Side-chain replacements in a minibinder against YbeY

The binder covered an exposed β-sheet face of the endoribonuclease YbeY from the Patescibacteria group, together with neighbouring helices and loops. The 71-residue design laid its first helix across the sheet, while its own strands and C-terminal tail met the adjoining surface. All complexes were modelled, and every binding outcome was a prediction drawn from them rather than a measurement.

Target sequence: MAKSVNKKNFEILNKTKTNSSIDELVFADVKSAVLGNDYELSLVIVGKNEIRRLNKSYRNVDEATDILSFTVSGKEGEIFLCPEIALKEAPRFGRNYDNFMKFLFIHGLTHLKGFEHSSKMESEEKKTRKKFRV

Starting binder sequence: MIEEVELSPIELEIVERHARRWLRRNKGGSRLKALLKVRRSEEPDGTHFMVLVRTEDGEIVIVRFRLKPQI

A model of the two together, with the target as the first chain:
Amino acid sequence: MAKSVNKKNFEILNKTKTNSSIDELVFADVKSAVLGNDYELSLVIVGKNEIRRLNKSYRNVDEATDILSFTVSGKEGEIFLCPEIALKEAPRFGRNYDNFMKFLFIHGLTHLKGFEHSSKMESEEKKTRKKFRV
Amino acid sequence: MIEEVELSPIELEIVERHARRWLRRNKGGSRLKALLKVRRSEEPDGTHFMVLVRTEDGEIVIVRFRLKPQI
Repeated sequence: MAKSVNKKNFEILNKTKTNSSIDELVFADVKSAVLGNDYELSLVIVGKNEIRRLNKSYRNVDEATDILSFTVSGKEGEIFLCPEIALKEAPRFGRNYDNFMKFLFIHGLTHLKGFEHSSKMESEEKKTRKKFRV
Repeated sequence: MIEEVELSPIELEIVERHARRWLRRNKGGSRLKALLKVRRSEEPDGTHFMVLVRTEDGEIVIVRFRLKPQI
């Protein structure tokens, strides 16, 4: 059975065979800081084949990616995170794996809050990363 | 026309998760018993789902939600 953390409207589900090695309490704190406790969020850890299928099915991009985020409503969303891809990409960003997973999660949360790719979004992301020493 | 779709296991979990949340918010916390039918349509604002569900108390309800990918 996939692992989950049920902290008020936030679930973490691991659909892979390996431990994602994320600090789930920190992730819950970051989610609450960015989206609030009332926002219903699922973070789903997936392998590269599964995230590729989701990317193709919902974005028409037939490629694996490190993260996918979906809004469902203003108070509800899904984030899919692929540790395998994140591990490969982390050095390119000058980050270790643990730090990069947090970096990606904050990025996804900022999208769900309603920001688009812009200097304003980058500013909001940096603010959150500074708060959580990411 | 909305067509019936075959969903992967992870997609089925997405649908179930959102159906349960919708029932909690809109039907007094009724519990999901079964997904009966799932239909999807591609729209400019994302992928729309219409889901026919049976609740534990026997009611049949239509749940609608949208998945909009972020870039």

Each trial began from the best design so far and was compared with it. Replacements always refer to the binder.

1. The replacement p.Arg17Phe, in the first helix, ranked far worse than the starting design. Arginine had rested against target Ser42, hydrogen-bonded to it and formed a salt bridge with target Glu78. A phenyl ring can supply neither polar interaction, a plausible cause, but the variant could not be modelled reliably enough to describe its contacts.

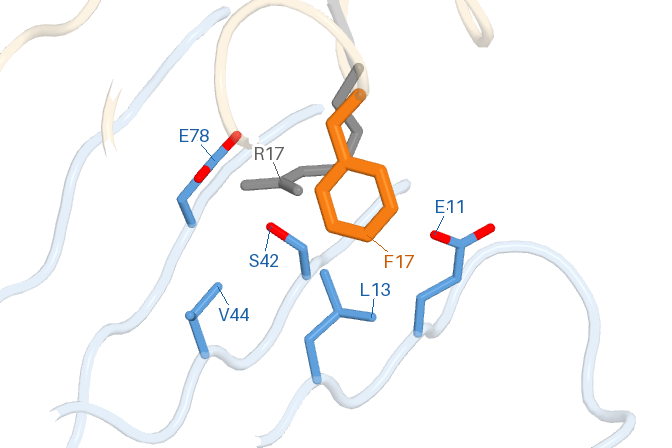
The p.Arg17Phe site, with the old side chain in gray, the new one in orange, and target Glu11, Leu13, Ser42, Val44 and Glu78 in blue. The close-ups each come from a single predicted structure, whose polar contacts are dashed; the text counts only contacts that most of the models share.

2. With p.Glu13Phe, in the same helix, the design ranked far worse. Glutamate had formed a salt bridge with target Lys15, whereas phenylalanine lay against target Leu13, Lys15 and Val44. The added nonpolar contact apparently did not repay the lost charge pairing, even though binder Arg17 gained a salt bridge to target Glu11.

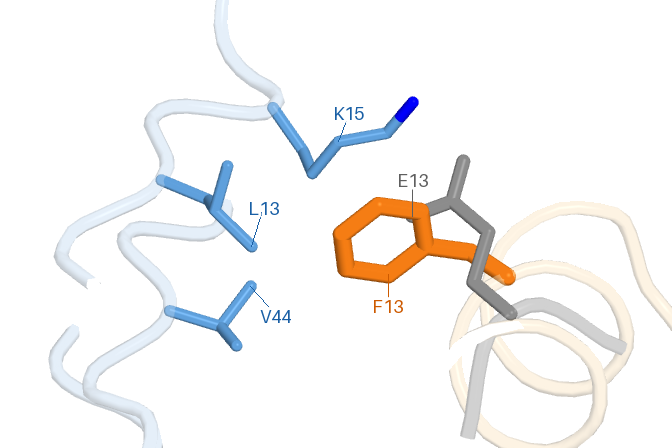
The p.Glu13Phe site beside target Leu13, Lys15 and Val44.

3. The replacement p.Glu13Trp ranked far worse. The indole ring touched target Leu13 and Val44, and binder Arg17 again reached target Glu11, but the bridge to target Lys15 was gone. Both aromatic variants thus suggested that charge mattered more here than covering the nearby hydrophobic patch.

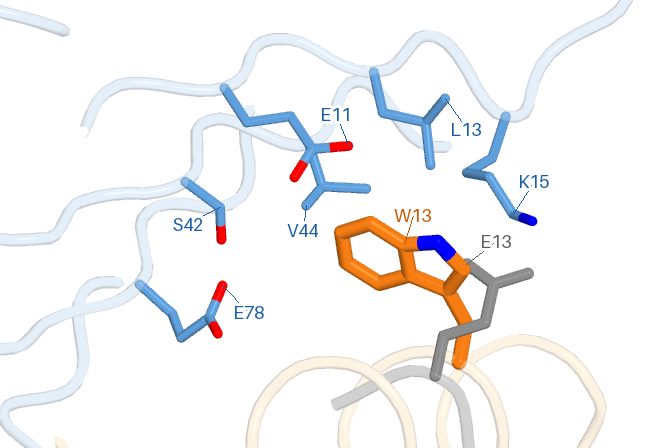
The p.Glu13Trp site with target Leu13, Lys15 and Val44.

4. A design carrying p.Arg17Glu ranked worse. Glutamate kept a hydrogen bond to target Ser42, but gave up the salt bridge and placed negative charge near target Glu11 and Glu78. This probably outweighed a new bridge between binder Lys68 and target Glu116.

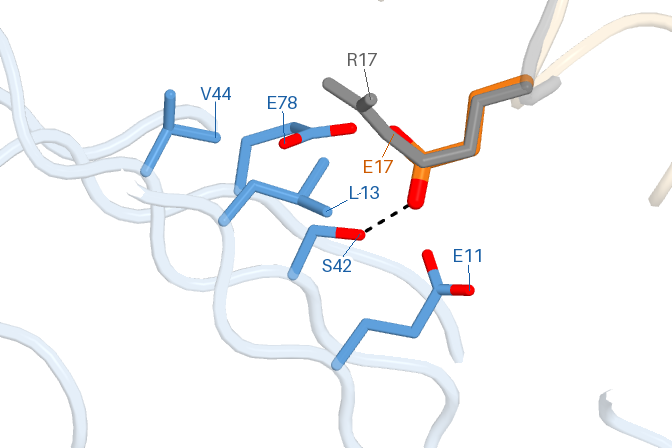
The p.Arg17Glu site among target Glu11, Ser42 and Glu78.

5. Introducing p.Arg17Thr gave a design that ranked worse. The short, branched side chain only grazed target Glu11, Ser42 and Glu78. Threonine brought no repulsive charge, so losing arginine's interactions seemed to be costly in itself.

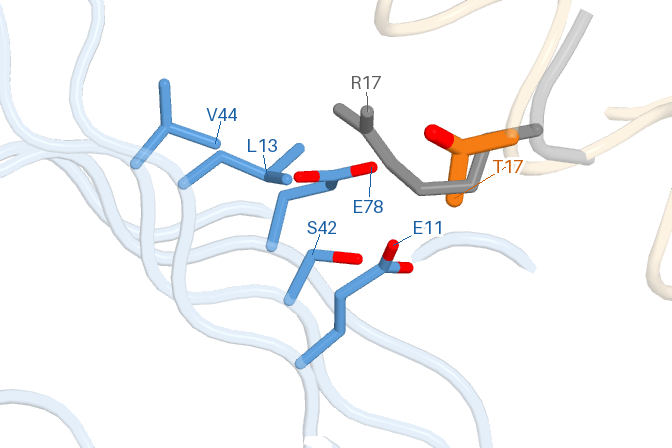
The p.Arg17Thr site facing target Glu11, Ser42 and Glu78.

6. The replacement p.Ile10Tyr, near the start of the first helix, ranked worse. Isoleucine had nestled among target Lys15, Glu50, Leu54 and Phe80. Tyrosine hydrogen-bonded to the Lys15 backbone and reached target Val46, but left Leu54 and Phe80. The compact aliphatic group probably fitted this hydrophobic recess better.

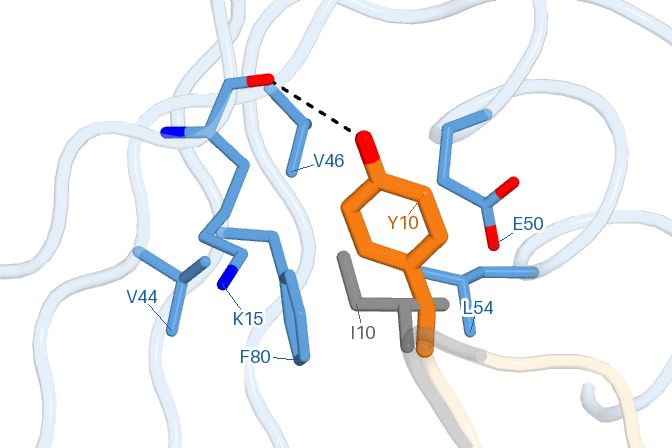
The p.Ile10Tyr site with target Lys15, Val46, Glu50, Leu54 and Phe80.

7. With p.Arg25Met, late in the first helix, the design ranked about the same and was not kept. Arginine had formed salt bridges with target Glu40 and Glu76, while methionine made no lasting contact. Those bridges seemed dispensable, perhaps because other binder residues engaged the same glutamates.

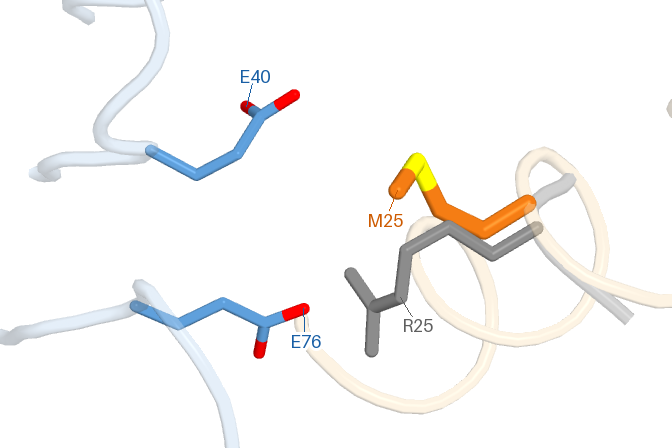
The p.Arg25Met site near target Glu40 and Glu76.

8. The replacement p.His18Arg, midway along that helix, left the ranking essentially unchanged and was set aside. Histidine had touched target Val72 and hydrogen-bonded to target Glu76 and Glu78. Arginine kept the Val72 contact, formed salt bridges with target Glu40, Glu76 and Glu78, and hydrogen-bonded to target Ser42. However, binder Arg21 lost its bond to Ser42, and binder Arg24 and Arg25 lost their bridges to Glu40. The new arginine appeared largely to take over its neighbours' partners.

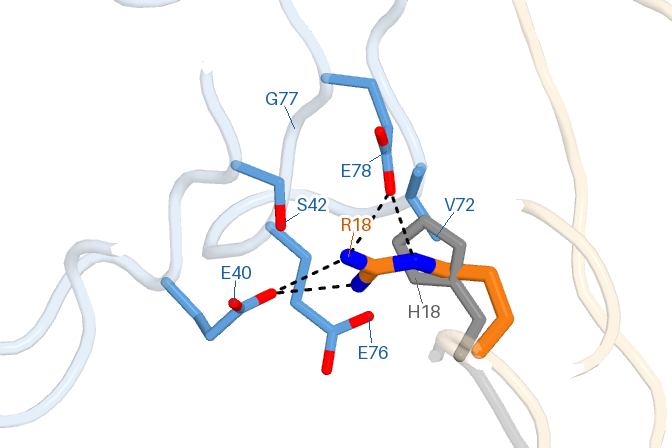
The p.His18Arg site with target Glu40, Ser42, Val72, Glu76 and Glu78.

9. At the C terminus, p.Ile71Tyr ranked about level with the best design so far and was not retained. The isoleucine backbone had hydrogen-bonded to target His111 and His117. Tyrosine leaned against those histidines, and its backbone bonded to target Arg59 instead, apparently an even exchange.

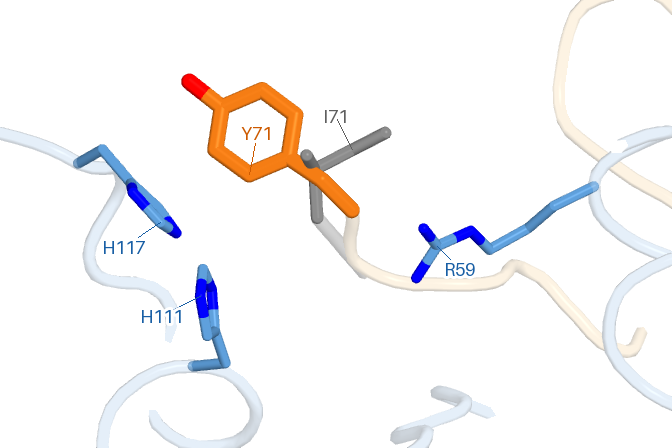
The p.Ile71Tyr site beside target Arg59, His111 and His117.

10. The replacement p.Ser8Pro, in the loop before the first helix, ranked better and was carried forward. Serine had scarcely reached target Glu50, whereas proline sat against target Arg53. Binder Glu11 gained a salt bridge to Arg53 and binder Arg17 met target Leu13, although binder Arg40 and Phe49 lost contacts with target Ser57 and Tyr58, respectively. Proline restricts the backbone and may have steadied the entry into the helix.

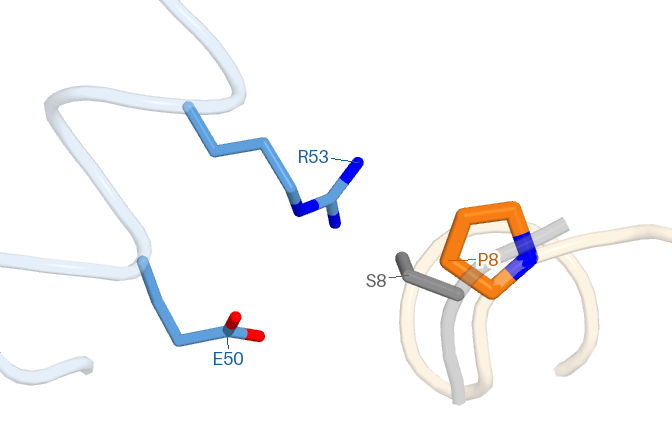
The p.Ser8Pro site near target Glu50 and Arg53.

11. With p.Arg21Met, in the first helix, the design ranked far worse than the Pro8 design. Arginine had formed salt bridges with target Glu40, Glu76 and Glu78 and a hydrogen bond with target Ser42. Methionine still lay against Glu40 and Glu76 but made none of these bonds. Unlike position 25, this central position seemed to need the charged, hydrogen-bonding tip.

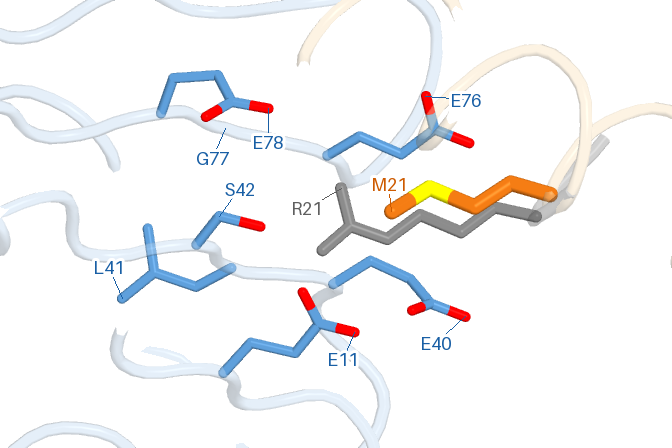
The p.Arg21Met site among target Glu40, Ser42, Glu76 and Glu78.

12. Together, p.Ile2Phe and p.Glu42Arg ranked better, and both joined Pro8 in the best design so far. Position 2, in the N-terminal loop, had no persistent target contact before or after. On the first strand, binder Glu42 had also lacked one, but arginine hydrogen-bonded to the side chain and backbone of target Ser57. Binder Glu11 also gained contact with target Leu54, while binder Arg40 left target Tyr58. The Ser57 bonds offered a plausible explanation, but neither replacement was tested alone.

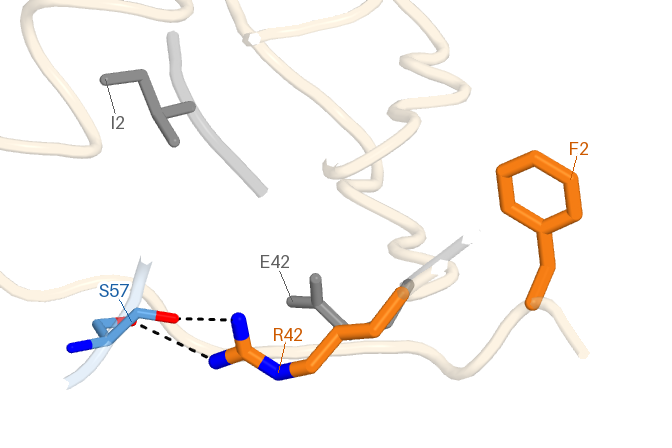
Close-up of p.Glu42Arg and p.Ile2Phe, with target Ser57.

13. The pair p.Ile10Leu and p.Leu67Phe ranked worse. Leucine at position 10 kept isoleucine's partners. On the third strand, phenylalanine retained the contacts with target Tyr58 and Phe70 and added target Glu78 and Phe80. Meanwhile, binder Lys68 lost a backbone hydrogen bond to target Thr71, and binder Glu11 left target Leu54 and came close to the like charge of target Glu50. The altered shapes may have shifted the fit, though neither replacement could be singled out.

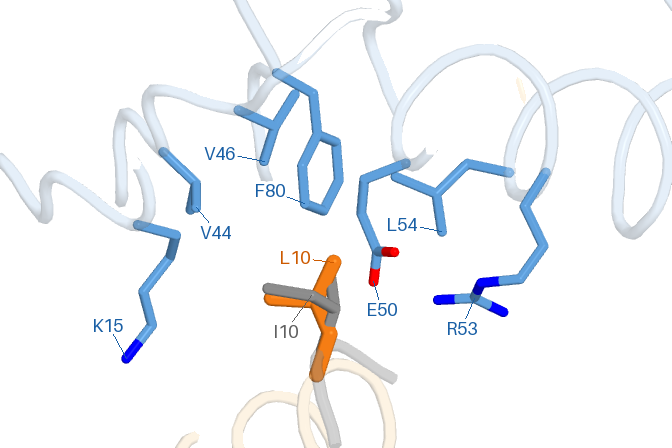
The p.Ile10Leu site among target Lys15, Glu50, Leu54 and Phe80.

14. The replacement p.Arg17Val ranked far worse. Arginine had by then been touching target Leu13 as well as bonding to target Ser42 and Glu78. Valine merely brushed target Glu11 and Leu13, and binder Ile10 lost contact with target Phe80. Like threonine, valine seemed too short to reach arginine's polar partners.

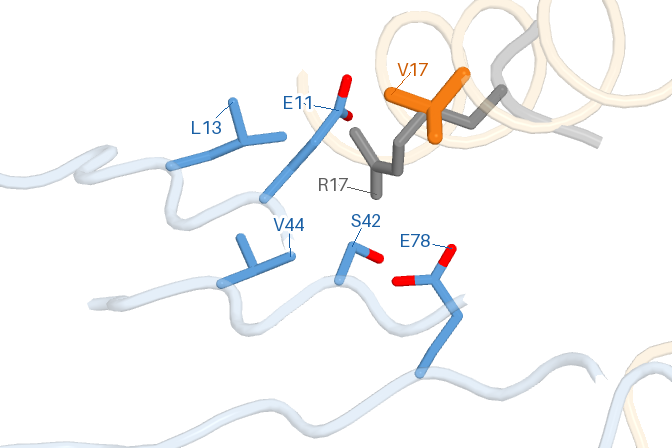
The p.Arg17Val site with target Glu11, Leu13, Ser42 and Glu78.

15. In the tail, p.Gln70Leu ranked much the same and was not adopted. Leucine preserved glutamine's backbone hydrogen bond to target Ser69 and its contacts with Ser69 and target His111. It added target Thr71 and Leu112, while binder Glu11 lost its hydrogen bond to target Tyr58. An interaction made through the backbone probably explained the tolerance.

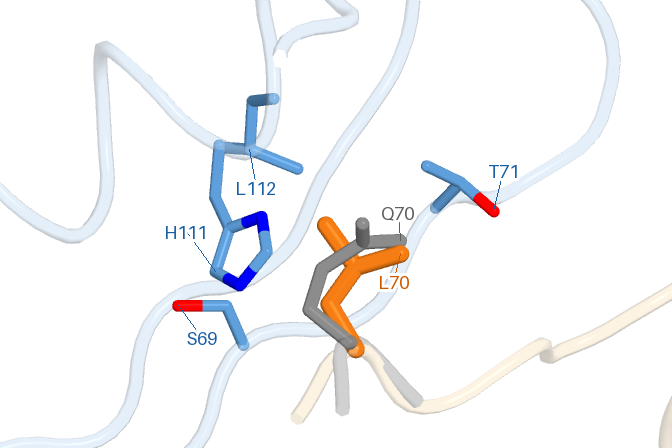
The p.Gln70Leu site beside target Ser69, Thr71, His111 and Leu112.

16. Combining p.Glu11Ile and p.Arg21Lys, both in the first helix, gave a design that ranked far worse. Isoleucine stayed against target Leu54 and Tyr58 but could not keep glutamate's hydrogen bond to Tyr58. Lysine still bonded to target Ser42 and Glu76, but lacked the salt bridges to target Glu40 and Glu78. Its small ammonium group may have been unable to span the partners of arginine's broad guanidinium group, although either replacement could have caused the decline.

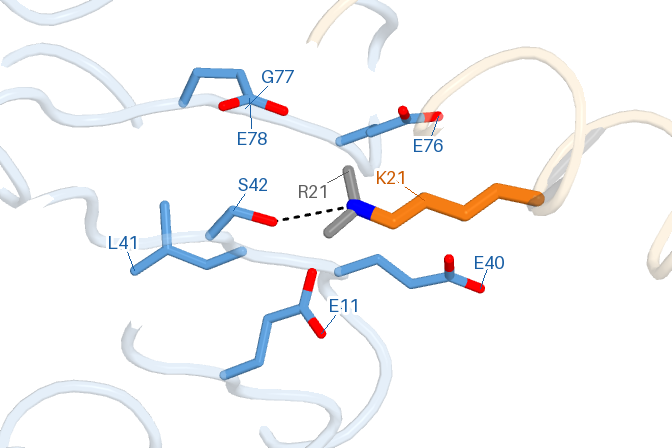
The p.Arg21Lys site with target Glu40, Ser42, Glu76 and Glu78.

17. The replacement p.Arg17Gln ranked far worse. Glutamine hydrogen-bonded to target Glu11 and Ser42, but lost the Glu78 salt bridge and the Leu13 contact. Every replacement tried here lacked arginine's positive charge and reach, the likely common cause. The contacts did not explain why neutral glutamine fell so far when glutamate, in an earlier design, had cost less.

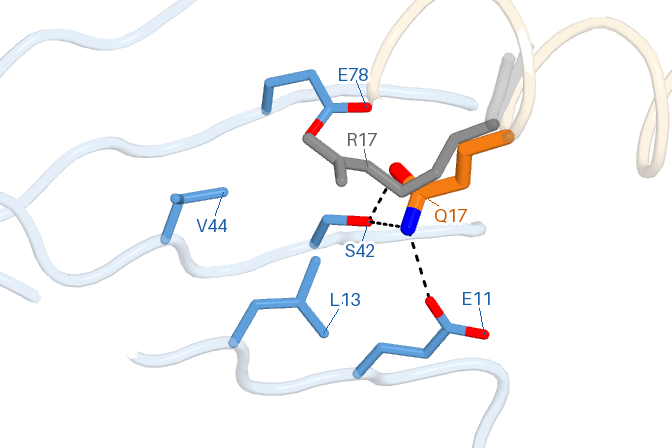
The p.Arg17Gln site with target Glu11, Leu13, Ser42 and Glu78.

18. With p.Glu13Lys and p.Arg21Gln together, the design ranked far worse. Binder Lys13 set a positive charge beside target Lys15, where there had been a salt bridge. Binder Gln21 hydrogen-bonded to target Glu40 and touched target Glu76, but lost all of arginine's salt bridges and its bond to target Ser42. Both losses echoed earlier single replacements, though their shares could not be separated.

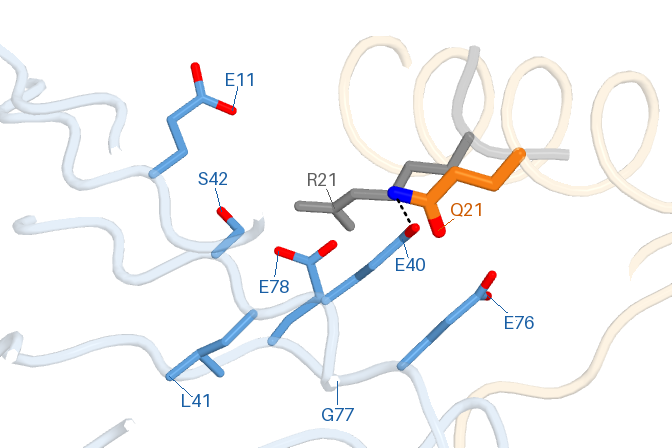
The p.Arg21Gln site among target Glu40, Ser42, Glu76 and Glu78.

The best design overall came from trial 12 and carried p.Ile2Phe, p.Ser8Pro and p.Glu42Arg. It ranked far better than the starting design, and its interface was predicted with confidence.

Final binder sequence: MFEEVELPPIELEIVERHARRWLRRNKGGSRLKALLKVRRSREPDGTHFMVLVRTEDGEIVIVRFRLKPQI

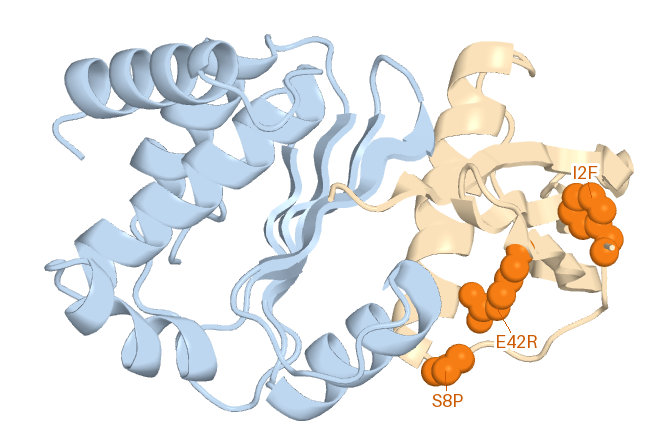
The whole final complex, with the target in pale blue, the binder in pale orange and the side chains that differ from the start as orange spheres.

Against this target, the predictions favored a helix whose charges matched the sheet beneath it. They favored arginine at binder positions 17 and 21, facing target Ser42 and the acidic patch of Glu40, Glu76 and Glu78, and glutamate at binder position 13, opposite target Lys15. Isoleucine at binder position 10 suited the recess at target Leu54 and Phe80. Proline was favored at binder position 8, although its contact with target Arg53 did not persist in the final model. Arginine at binder position 42, reaching target Ser57, was favored too, but only tested alongside Phe2.

Binder Leu67 and Pro69 covered target Tyr58 and Phe70, and the backbones of binder Lys68 and Gln70 paired with target Thr71 and Ser69. Binder positions 18, 25, 70 and 71 each tolerated the replacement tried, without gain. The changes to avoid, as predicted, were neutral or acidic residues at binder position 17, loss of the charge at 21, and aromatic rings at 10 or 13. Added nonpolar contact did not make up for a lost salt bridge at the centre of the modelled interface.